# Designing a minibinder against a bacterial DUF4258 protein

The target is a bacterial DUF4258 domain-containing protein, or possibly one domain of it. Its binding site spans helices, strands and loops.

Target sequence: MKRIYYTPHLELRLELREIPYNLPKNIYQTSKERYFDTETRKLIAVKLVKYKNKIRELTIIYEETEKEIKLITIHPLKIYQKISRIKSGRWQKL

Starting binder, 92 residues: GAEWKRARLRDRLPSGEEVTLEVEPMDDGTLEVDIYAPDEDDFAAILVPGEVVTVELSPDVAAALRRALAQAPAVREISVDGNRATIRRLPQ

Predicted complex (target, then binder):
């Protein structure tokens, strides 16, 4: 099983967005909706989760190596943003 | 990384809820922009060079962001005109 790391940037975003510490790891491990971002070359996991008493899509941006998974940032994802990224070809479905 | 120029601006809605704007250059050359606001106006994007994104905001959040940006003229990656924010990854 690959080691999962949080970057300092991700940890700051968890604090600022008041996101439970373990939620990014949970999204990464359980998401069934993944993309490759052709512009940044990073990986993307999307999941519908409970966030501040509402059901919303959150996205995790991450990198993967042979030994490690680095979770880089987390943010809410609006459906129009997702559609735009897919239609432009920037996000490729995995 | 630790020398990243980050702008963090805050204001309040009439409800008392806080609106925060963050603009942060990332090590990979992207720009992360975050608006922390009530659900309809909570927004984030990661922009690559040359990218422009617009977002429509409620009047109260737009006004809060206009006030905050007025106090930070050096922040040029985002502007709010009326109820529309325009966010761009500046080339320099």
């Amino acid at each position: 099983m690959k080691r999962i790391y949080y970057t300092p940037h991700l940890e700051l975003r968890l604090e600022l967005r008041e996101i439970p510490y373990n939620l990014p790891k949970n999204i990464y491990q359980t998401s069934k909706e993944r993309y490759f971002d052709t512009e940044t070359r990073k990986l993307i996991a999307v999941k519908l989760v409970k966030y501040k008493n509402k059901i919303r899509e959150l996205t995790i941006i991450y990198e993967e190596t042979e030994k490690e998974i680095k979770l880089i940032t987390i943010h809410p994802l609006k459906i129009y943003q997702k559609i735009s990224r897919i239609k432009s070809g920037r996000w490729q479905k995995l | 990384g630790a020398e990243w120029k980050r702008a963090r601006l805050r204001d309040r809605l009439p409800s008392g809820e806080e609106v925060t704007l963050e603009v942060e250059p990332m090590d990979d050359g992207t720009l992360e922009v975050d608006i922390y606001a009530p659900d309809e106006d909570d927004f984030a994007a990661i922009l690559v060079p040359g990218e422009v994104v617009t977002v429509e905001l409620s009047p109260d959040v737009a006004a809060a962001l206009r006030r905050a940006l007025a106090q930070a003229p050096a922040v040029r990656e985002i502007s709010v005109d009326g109820n529309r924010a325009t966010i761009r990854r500046l080339p320099q």

The target's site includes H9, R13, L16, R17, Q81 and R85 in helices, I72 to P76 in a strand, and E39, K78 and R90 in loops. All structures and outcomes here are computed, with each verdict resting on a modelled interface rather than an experiment. Each mutant is built on the best design so far and compared with it, and its changes carry forward only where stated.

## 1. A45S

What does serine do at this position in the binder's fourth strand?

Prediction: A45S scores far below the starting design. Alanine only grazes target Q81, and serine makes no lasting contact. The binder shifts, gaining contacts with target E39 and K78 but losing salt bridges to K42 and R56 and a hydrogen bond to H9. The local contacts do not explain the shift.

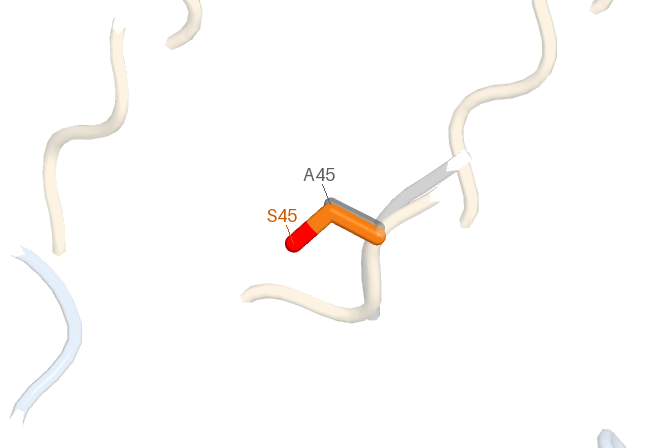
A45S with the old binder laid onto the new pose, old side chain gray and new orange; target residues, blue in other close-ups, are too distant to draw. These views use one predicted model apiece and draw its polar contacts as dashes; the text counts only contacts that most of the models share.

## 2. E51R

What follows from reversing a charge in the fifth strand?

Prediction: E51R greatly reduces predicted binding. Glutamate forms salt bridges with target R85 and R90. Arginine pairs with target E39 instead but brings positive charge near R90, which loses its hydrogen bond to the backbone of binder I46. This arginine pair appears to need an acidic partner.

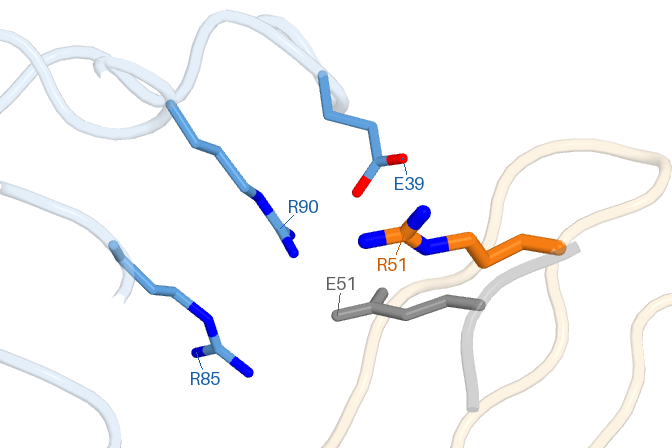
E51R with target E39, R85 and R90.

## 3. A44Y

How does an aromatic ring fare in the fourth strand?

Prediction: A44Y underperforms badly in silico. Alanine rests against target H75 while its backbone hydrogen-bonds to Q81. With tyrosine the binder cannot be placed reliably, suggesting too little room for a ring where the backbone approaches the target.

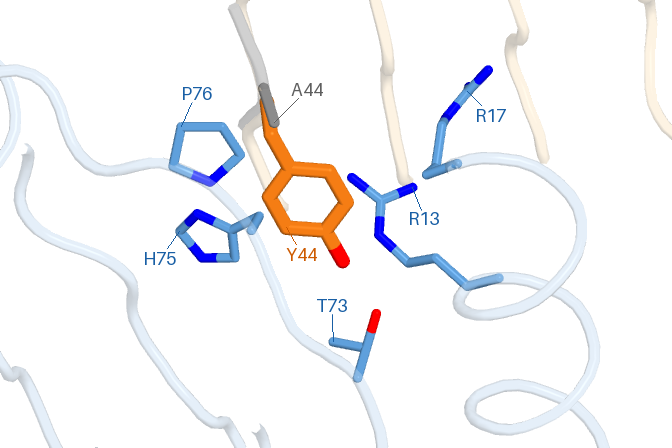
A44Y with target R13, R17, T73, H75 and P76.

## 4. A44I

What about a branched aliphatic side chain at the same position?

Prediction: A44I scores far below the starting design. Alanine's fit against target H75 gives way to an uncertain binding arrangement. Isoleucine and tyrosine differ chemically, so bulk is the likely shared problem.

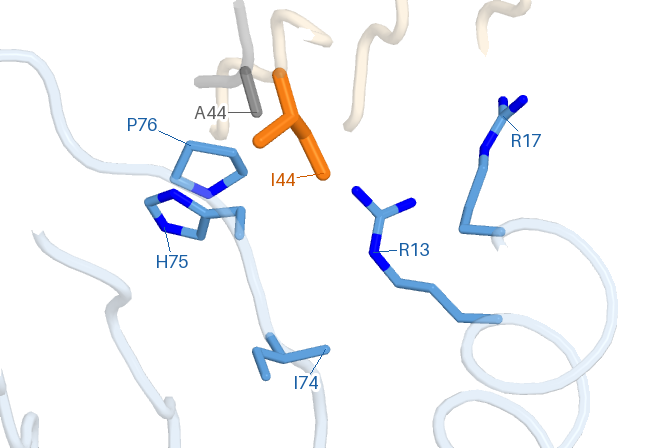
A44I with target R13, R17, I74, H75 and P76.

## 5. E51G

What happens when this fifth-strand side chain is removed?

Prediction: With E51G, predicted binding is sharply reduced, and no dependable pose emerges. Glycine cannot make glutamate's salt bridges to target R85 and R90. Losing that attraction seems costly even without repulsion, although glycine may also loosen the strand.

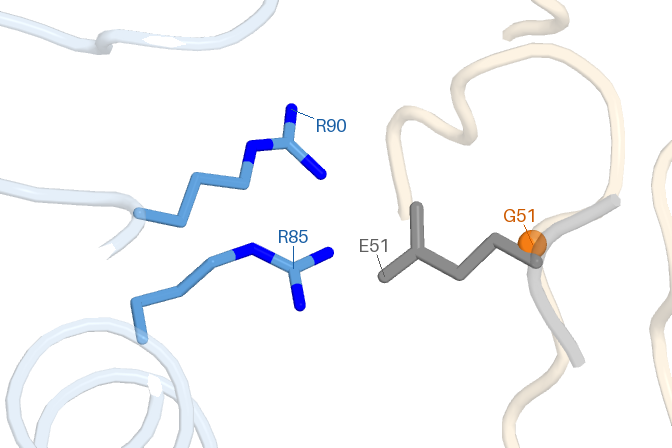
E51G laid onto the earlier design's pose, with target R85 and R90.

## 6. D28N+F43S

How does the binder respond to losing a loop charge and a fourth-strand ring?

Prediction: The mutant underperforms by a wide margin in silico. Binder D28 originally pairs with target K42, and F43 lies against target Y80 and Q81. Asparagine lacks the charge and serine the broad surface, but the new pose is uncertain and either change could be responsible.

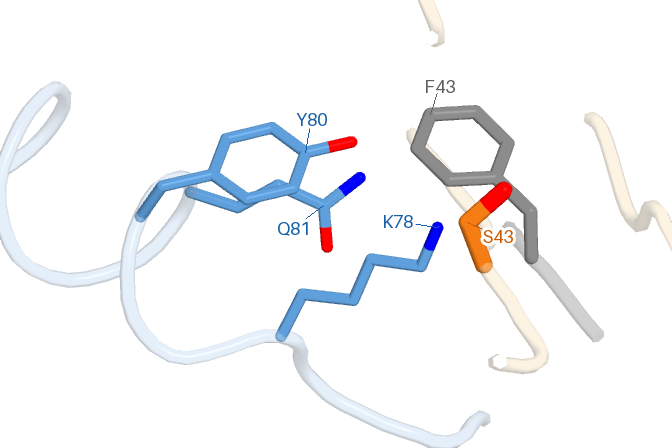
F43S with target K78, Y80 and Q81.

## 7. T30S+A44L

What comes of a smaller third-strand residue and a larger fourth-strand one?

Prediction: This pair scores far below the starting design and yields no trustworthy pose. Binder T30 only brushes target T40, whereas A44 sits against target H75. Crowding by leucine would fit the earlier results, though T30S may contribute.

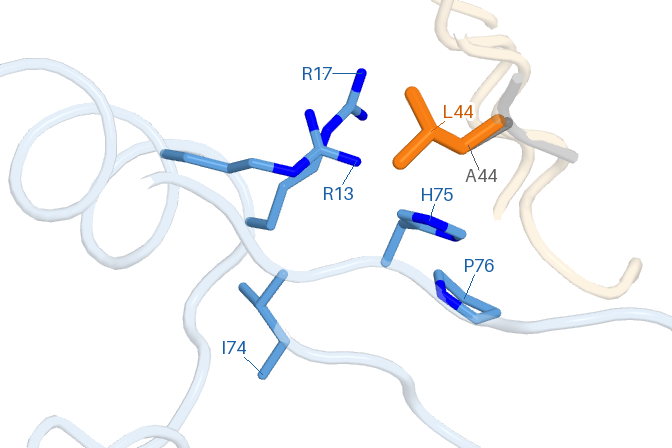
A44L with target R13, R17, I74, H75 and P76.

## 8. E24S

What does a short, neutral side chain do in the second strand?

Prediction: E24S improves predicted binding and is carried forward. Glutamate's hydrogen bond to target H9 disappears and serine finds no regular partner, while binder D42 gains contact with target P76. The H9 bond is evidently dispensable, but the contacts do not clearly explain the gain.

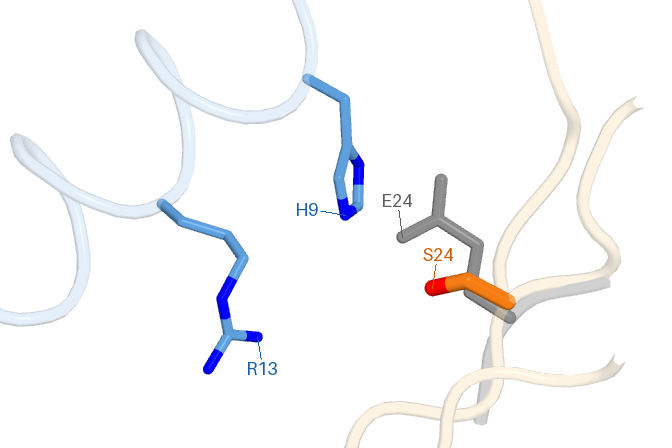
E24S with target H9 and R13.

## 9. W4H+D34Q

How do a loop histidine and a third-strand amide fare together?

Prediction: They score below the best design so far, the E24S binder. Aspartate forms salt bridges with target R13 and R17, whereas glutamine merely leans on R13. Histidine also gives up tryptophan's contact with target H9. Lost charge pairing is a plausible cause, but the two changes are not separated.

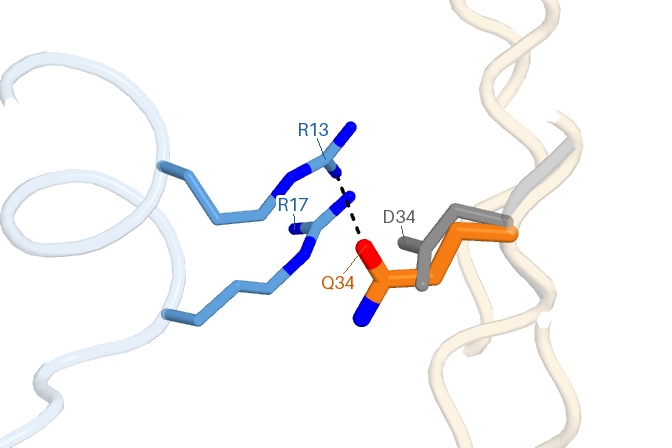
D34Q with target R13 and R17.

## 10. T20W+M26H

What is the effect of adding rings to the second strand?

Prediction: T20W+M26H underperforms in silico. Tryptophan trades threonine's hydrogen bond to target R17 for packing against L16, while histidine touches target H9 as methionine does. Target R17 also swaps a salt bridge with binder E22 for one with D42. The new packing may not repay the disturbed polar contacts.

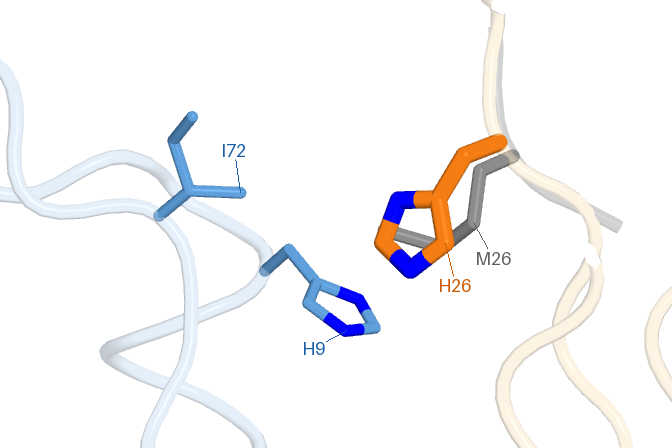
M26H with target H9 and I72.

## 11. E32F+F43S

What if the third strand gains a phenylalanine and the fourth loses one?

Prediction: Predicted binding is greatly reduced. Binder F32 lies against target H9, R13 and T73, but cannot reproduce glutamate's hydrogen bonds or its salt bridge to R13. Binder S43 loses the ring's contacts with target Y80 and Q81 and only skims K78. Both losses could matter.

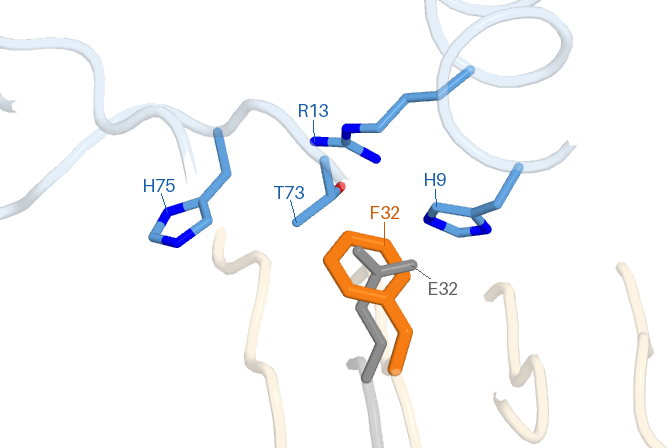
E32F with target H9, R13, T73 and H75.

## 12. W4F+Y36F

How does phenylalanine compare with the original aromatics in a loop and the third strand?

Prediction: W4F+Y36F scores far below the best design so far. Binder F36 keeps tyrosine's contacts with target R17 and K52, but position 4 lets go of target H9, and binder E32 loses its hold on target H75. These differences do not readily explain so large a drop.

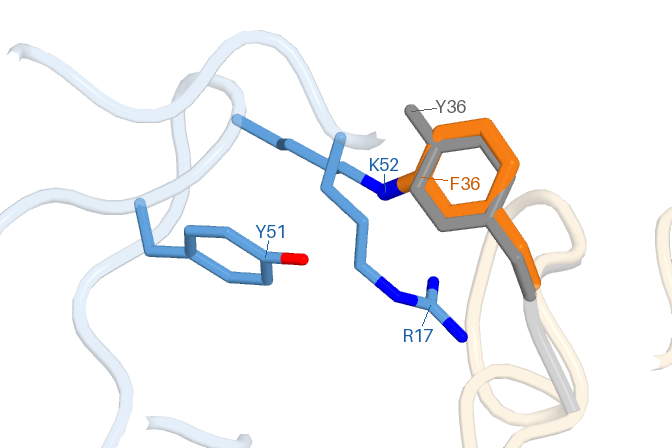
Y36F with target R17, Y51 and K52.

## 13. D41Q+A45Q

What do glutamines do in the fourth strand and the loop before it?

Prediction: The pair underperforms severely in silico. Neither position engages the target much before or after, yet binder A37 and D42 lose their bonds to target K52, and F43 leaves target Y80. Together with A45S, this hints that alanine at binder position 45 supports the fit indirectly.

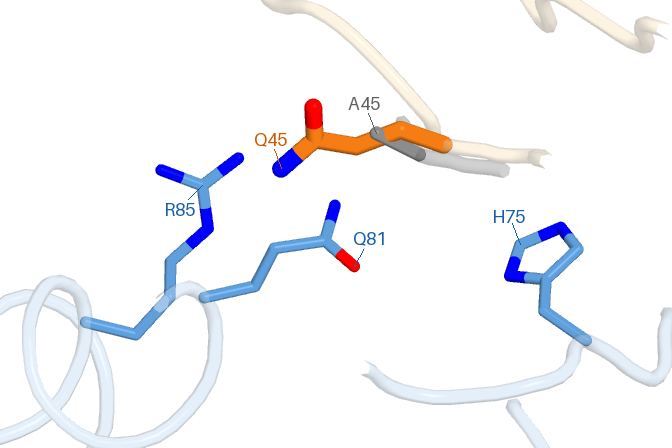
A45Q with target H75, Q81 and R85.

## 14. Y36I+A44G

What happens with smaller residues in both the third and fourth strands?

Prediction: Y36I+A44G outperforms the E24S binder in silico, and both changes are kept. Tyrosine contacts target R17 and K52, while isoleucine contacts R17 and the hydrophobic L16. Glycine replaces alanine's packing on target H75 with backbone hydrogen bonds to H75 and the P76 backbone. Having no side chain may let the strand approach more closely, though neither change can be credited alone.

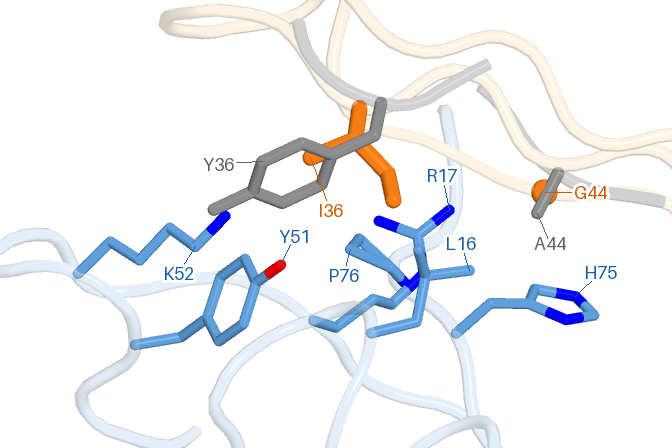
A44G and Y36I with target L16, R17, Y51, K52, H75 and P76.

## 15. D42L+G44L

How do leucines fare in the fourth strand and the adjoining loop?

Prediction: Predicted binding is much reduced. Binder L42 touches target R17, Y51 and P76 but forfeits aspartate's salt bridges to R17 and K52 and its hydrogen bond to Y51. Binder L44 contacts target H75 and Q81, losing glycine's backbone bonds to H75 and P76. Hydrophobic contact seems a poor substitute for these polar links.

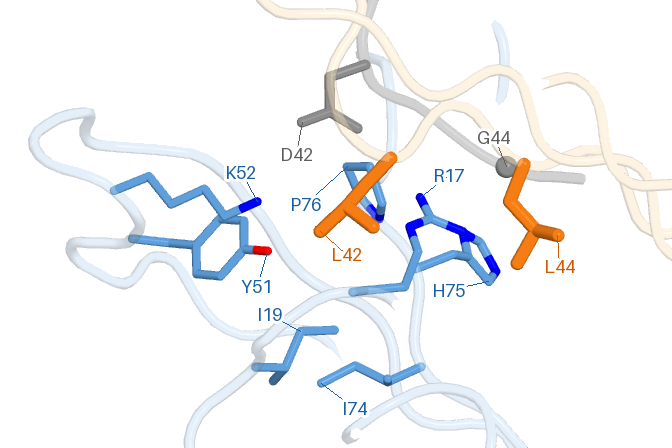
D42L and G44L with target residues including R17, Y51, K52, H75 and P76.

## 16. D11S+R12P

What follows from replacing two charged residues in the first strand?

Prediction: Predicted binding is essentially unchanged, and the changes are not kept. Neither position has a persistent target contact before or after, which probably explains the tolerance, even though proline often disrupts strands.

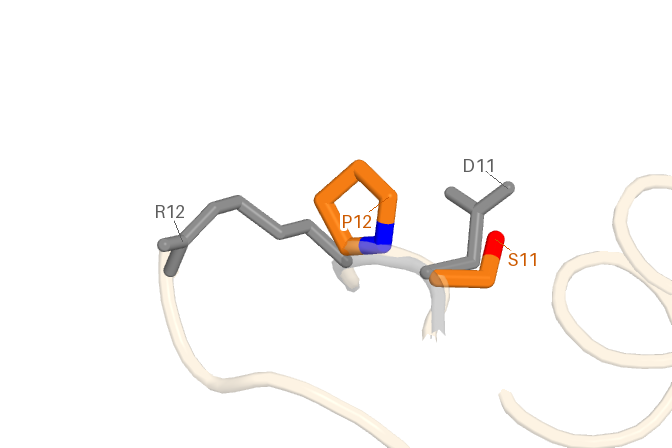
D11S and R12P, with no target residue near enough to draw.

## 17. I35Q+F43E

What do polar replacements for hydrophobic residues do in the third and fourth strands?

Prediction: This mutant scores far below the best design so far, and its placement is unreliable. Beforehand, binder I35 hardly reaches target R17, while F43 rests on target K78 and bonds to R17 through its backbone. Glutamine might disturb the binder's fold, or the missing ring might matter.

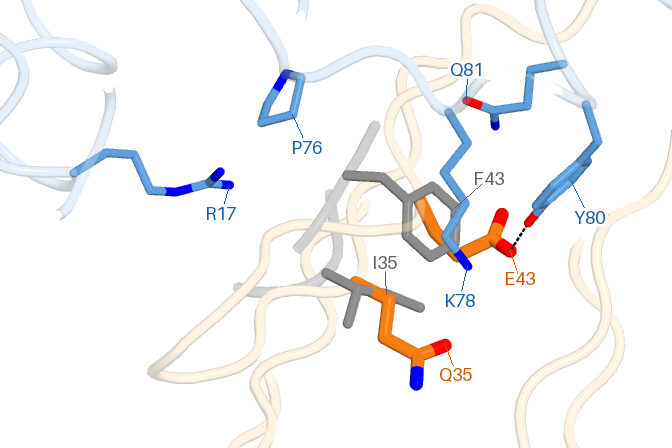
F43E and I35Q with target R17, P76, K78, Y80 and Q81.

## 18. E3P+E32Q

What comes of a proline near the N-terminus and an amide in the third strand?

Prediction: E3P+E32Q scores above the best design so far, and both changes carry forward. Binder position 3 has no stable target contact either way. Binder Q32 loses glutamate's salt bridge to target R13, keeps the hydrogen bonds to H9 and T73, and adds one to the I74 backbone. An amide can donate to a backbone carbonyl as a carboxylate cannot, which may explain the gain.

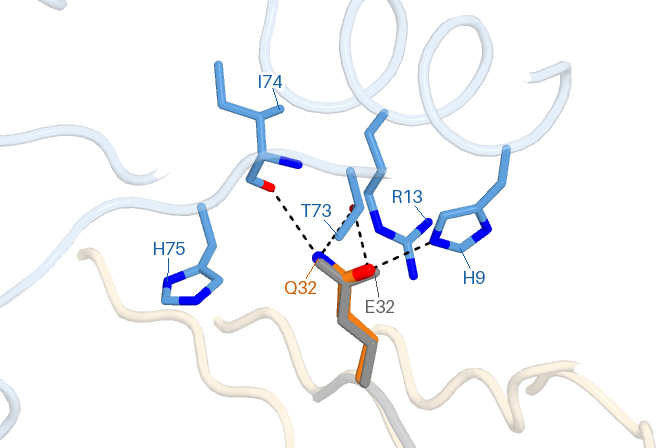
E32Q with target H9, R13, T73, I74 and H75.

## 19. A2E+Q32E

What if glutamate returns to the third strand and another joins the N-terminal loop?

Prediction: A2E+Q32E underperforms in silico. Binder position 2 stays uninvolved, while E32 still bonds to target H9 and T73 but loses the I74 backbone bond and R13 packing. Since binder P3 remains, this supports glutamine as the useful change in the previous mutant, although an effect of A2E is possible.

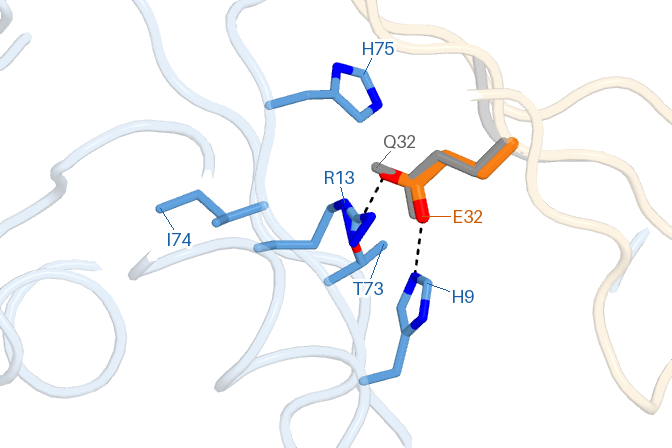
Q32E with target H9, R13, T73, I74 and H75.

## What this target wants from a binder

The best design overall is E3P+E24S+E32Q+Y36I+A44G. It scores far above the starting design, and its interface is modelled with confidence.

Final sequence: GAPWKRARLRDRLPSGEEVTLEVSPMDDGTLQVDIIAPDEDDFGAILVPGEVVTVELSPDVAAALRRALAQAPAVREISVDGNRATIRRLPQ

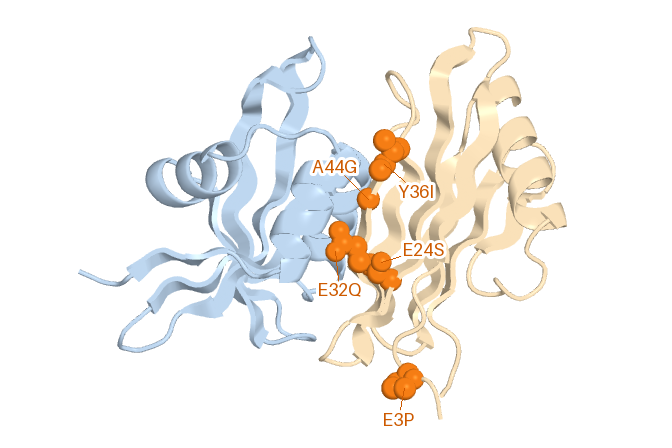
The final complex, with the target pale blue, the binder pale orange and side chains that differ from the start as orange spheres.

The predictions favor acidic side chains facing the target's arginines: binder E51 against R85 and R90, D34 against R13 and R17, and D42 against R17 and R56. The evidence is cleanest for E51, the only one of these changed alone. Near target H9, they favor neutral polar residues, with serine at binder position 24 and probably glutamine at 32.

Along the binder's fourth strand, backbone hydrogen bonds from positions 43, 44 and 46 carry much of the modelled interface. The favored pattern is phenylalanine at 43, glycine or alanine at 44 and alanine at 45, with isoleucine at 36 on the neighboring strand covering target L16 and R17. The preferences at 36 and 43, and for glycine at 44, rest on paired changes.

The predictions argue against bulk at binder position 44, enlarging 45, removing or reversing the charge at 51, and trading the polar contacts at 32 or 42 for hydrophobic packing.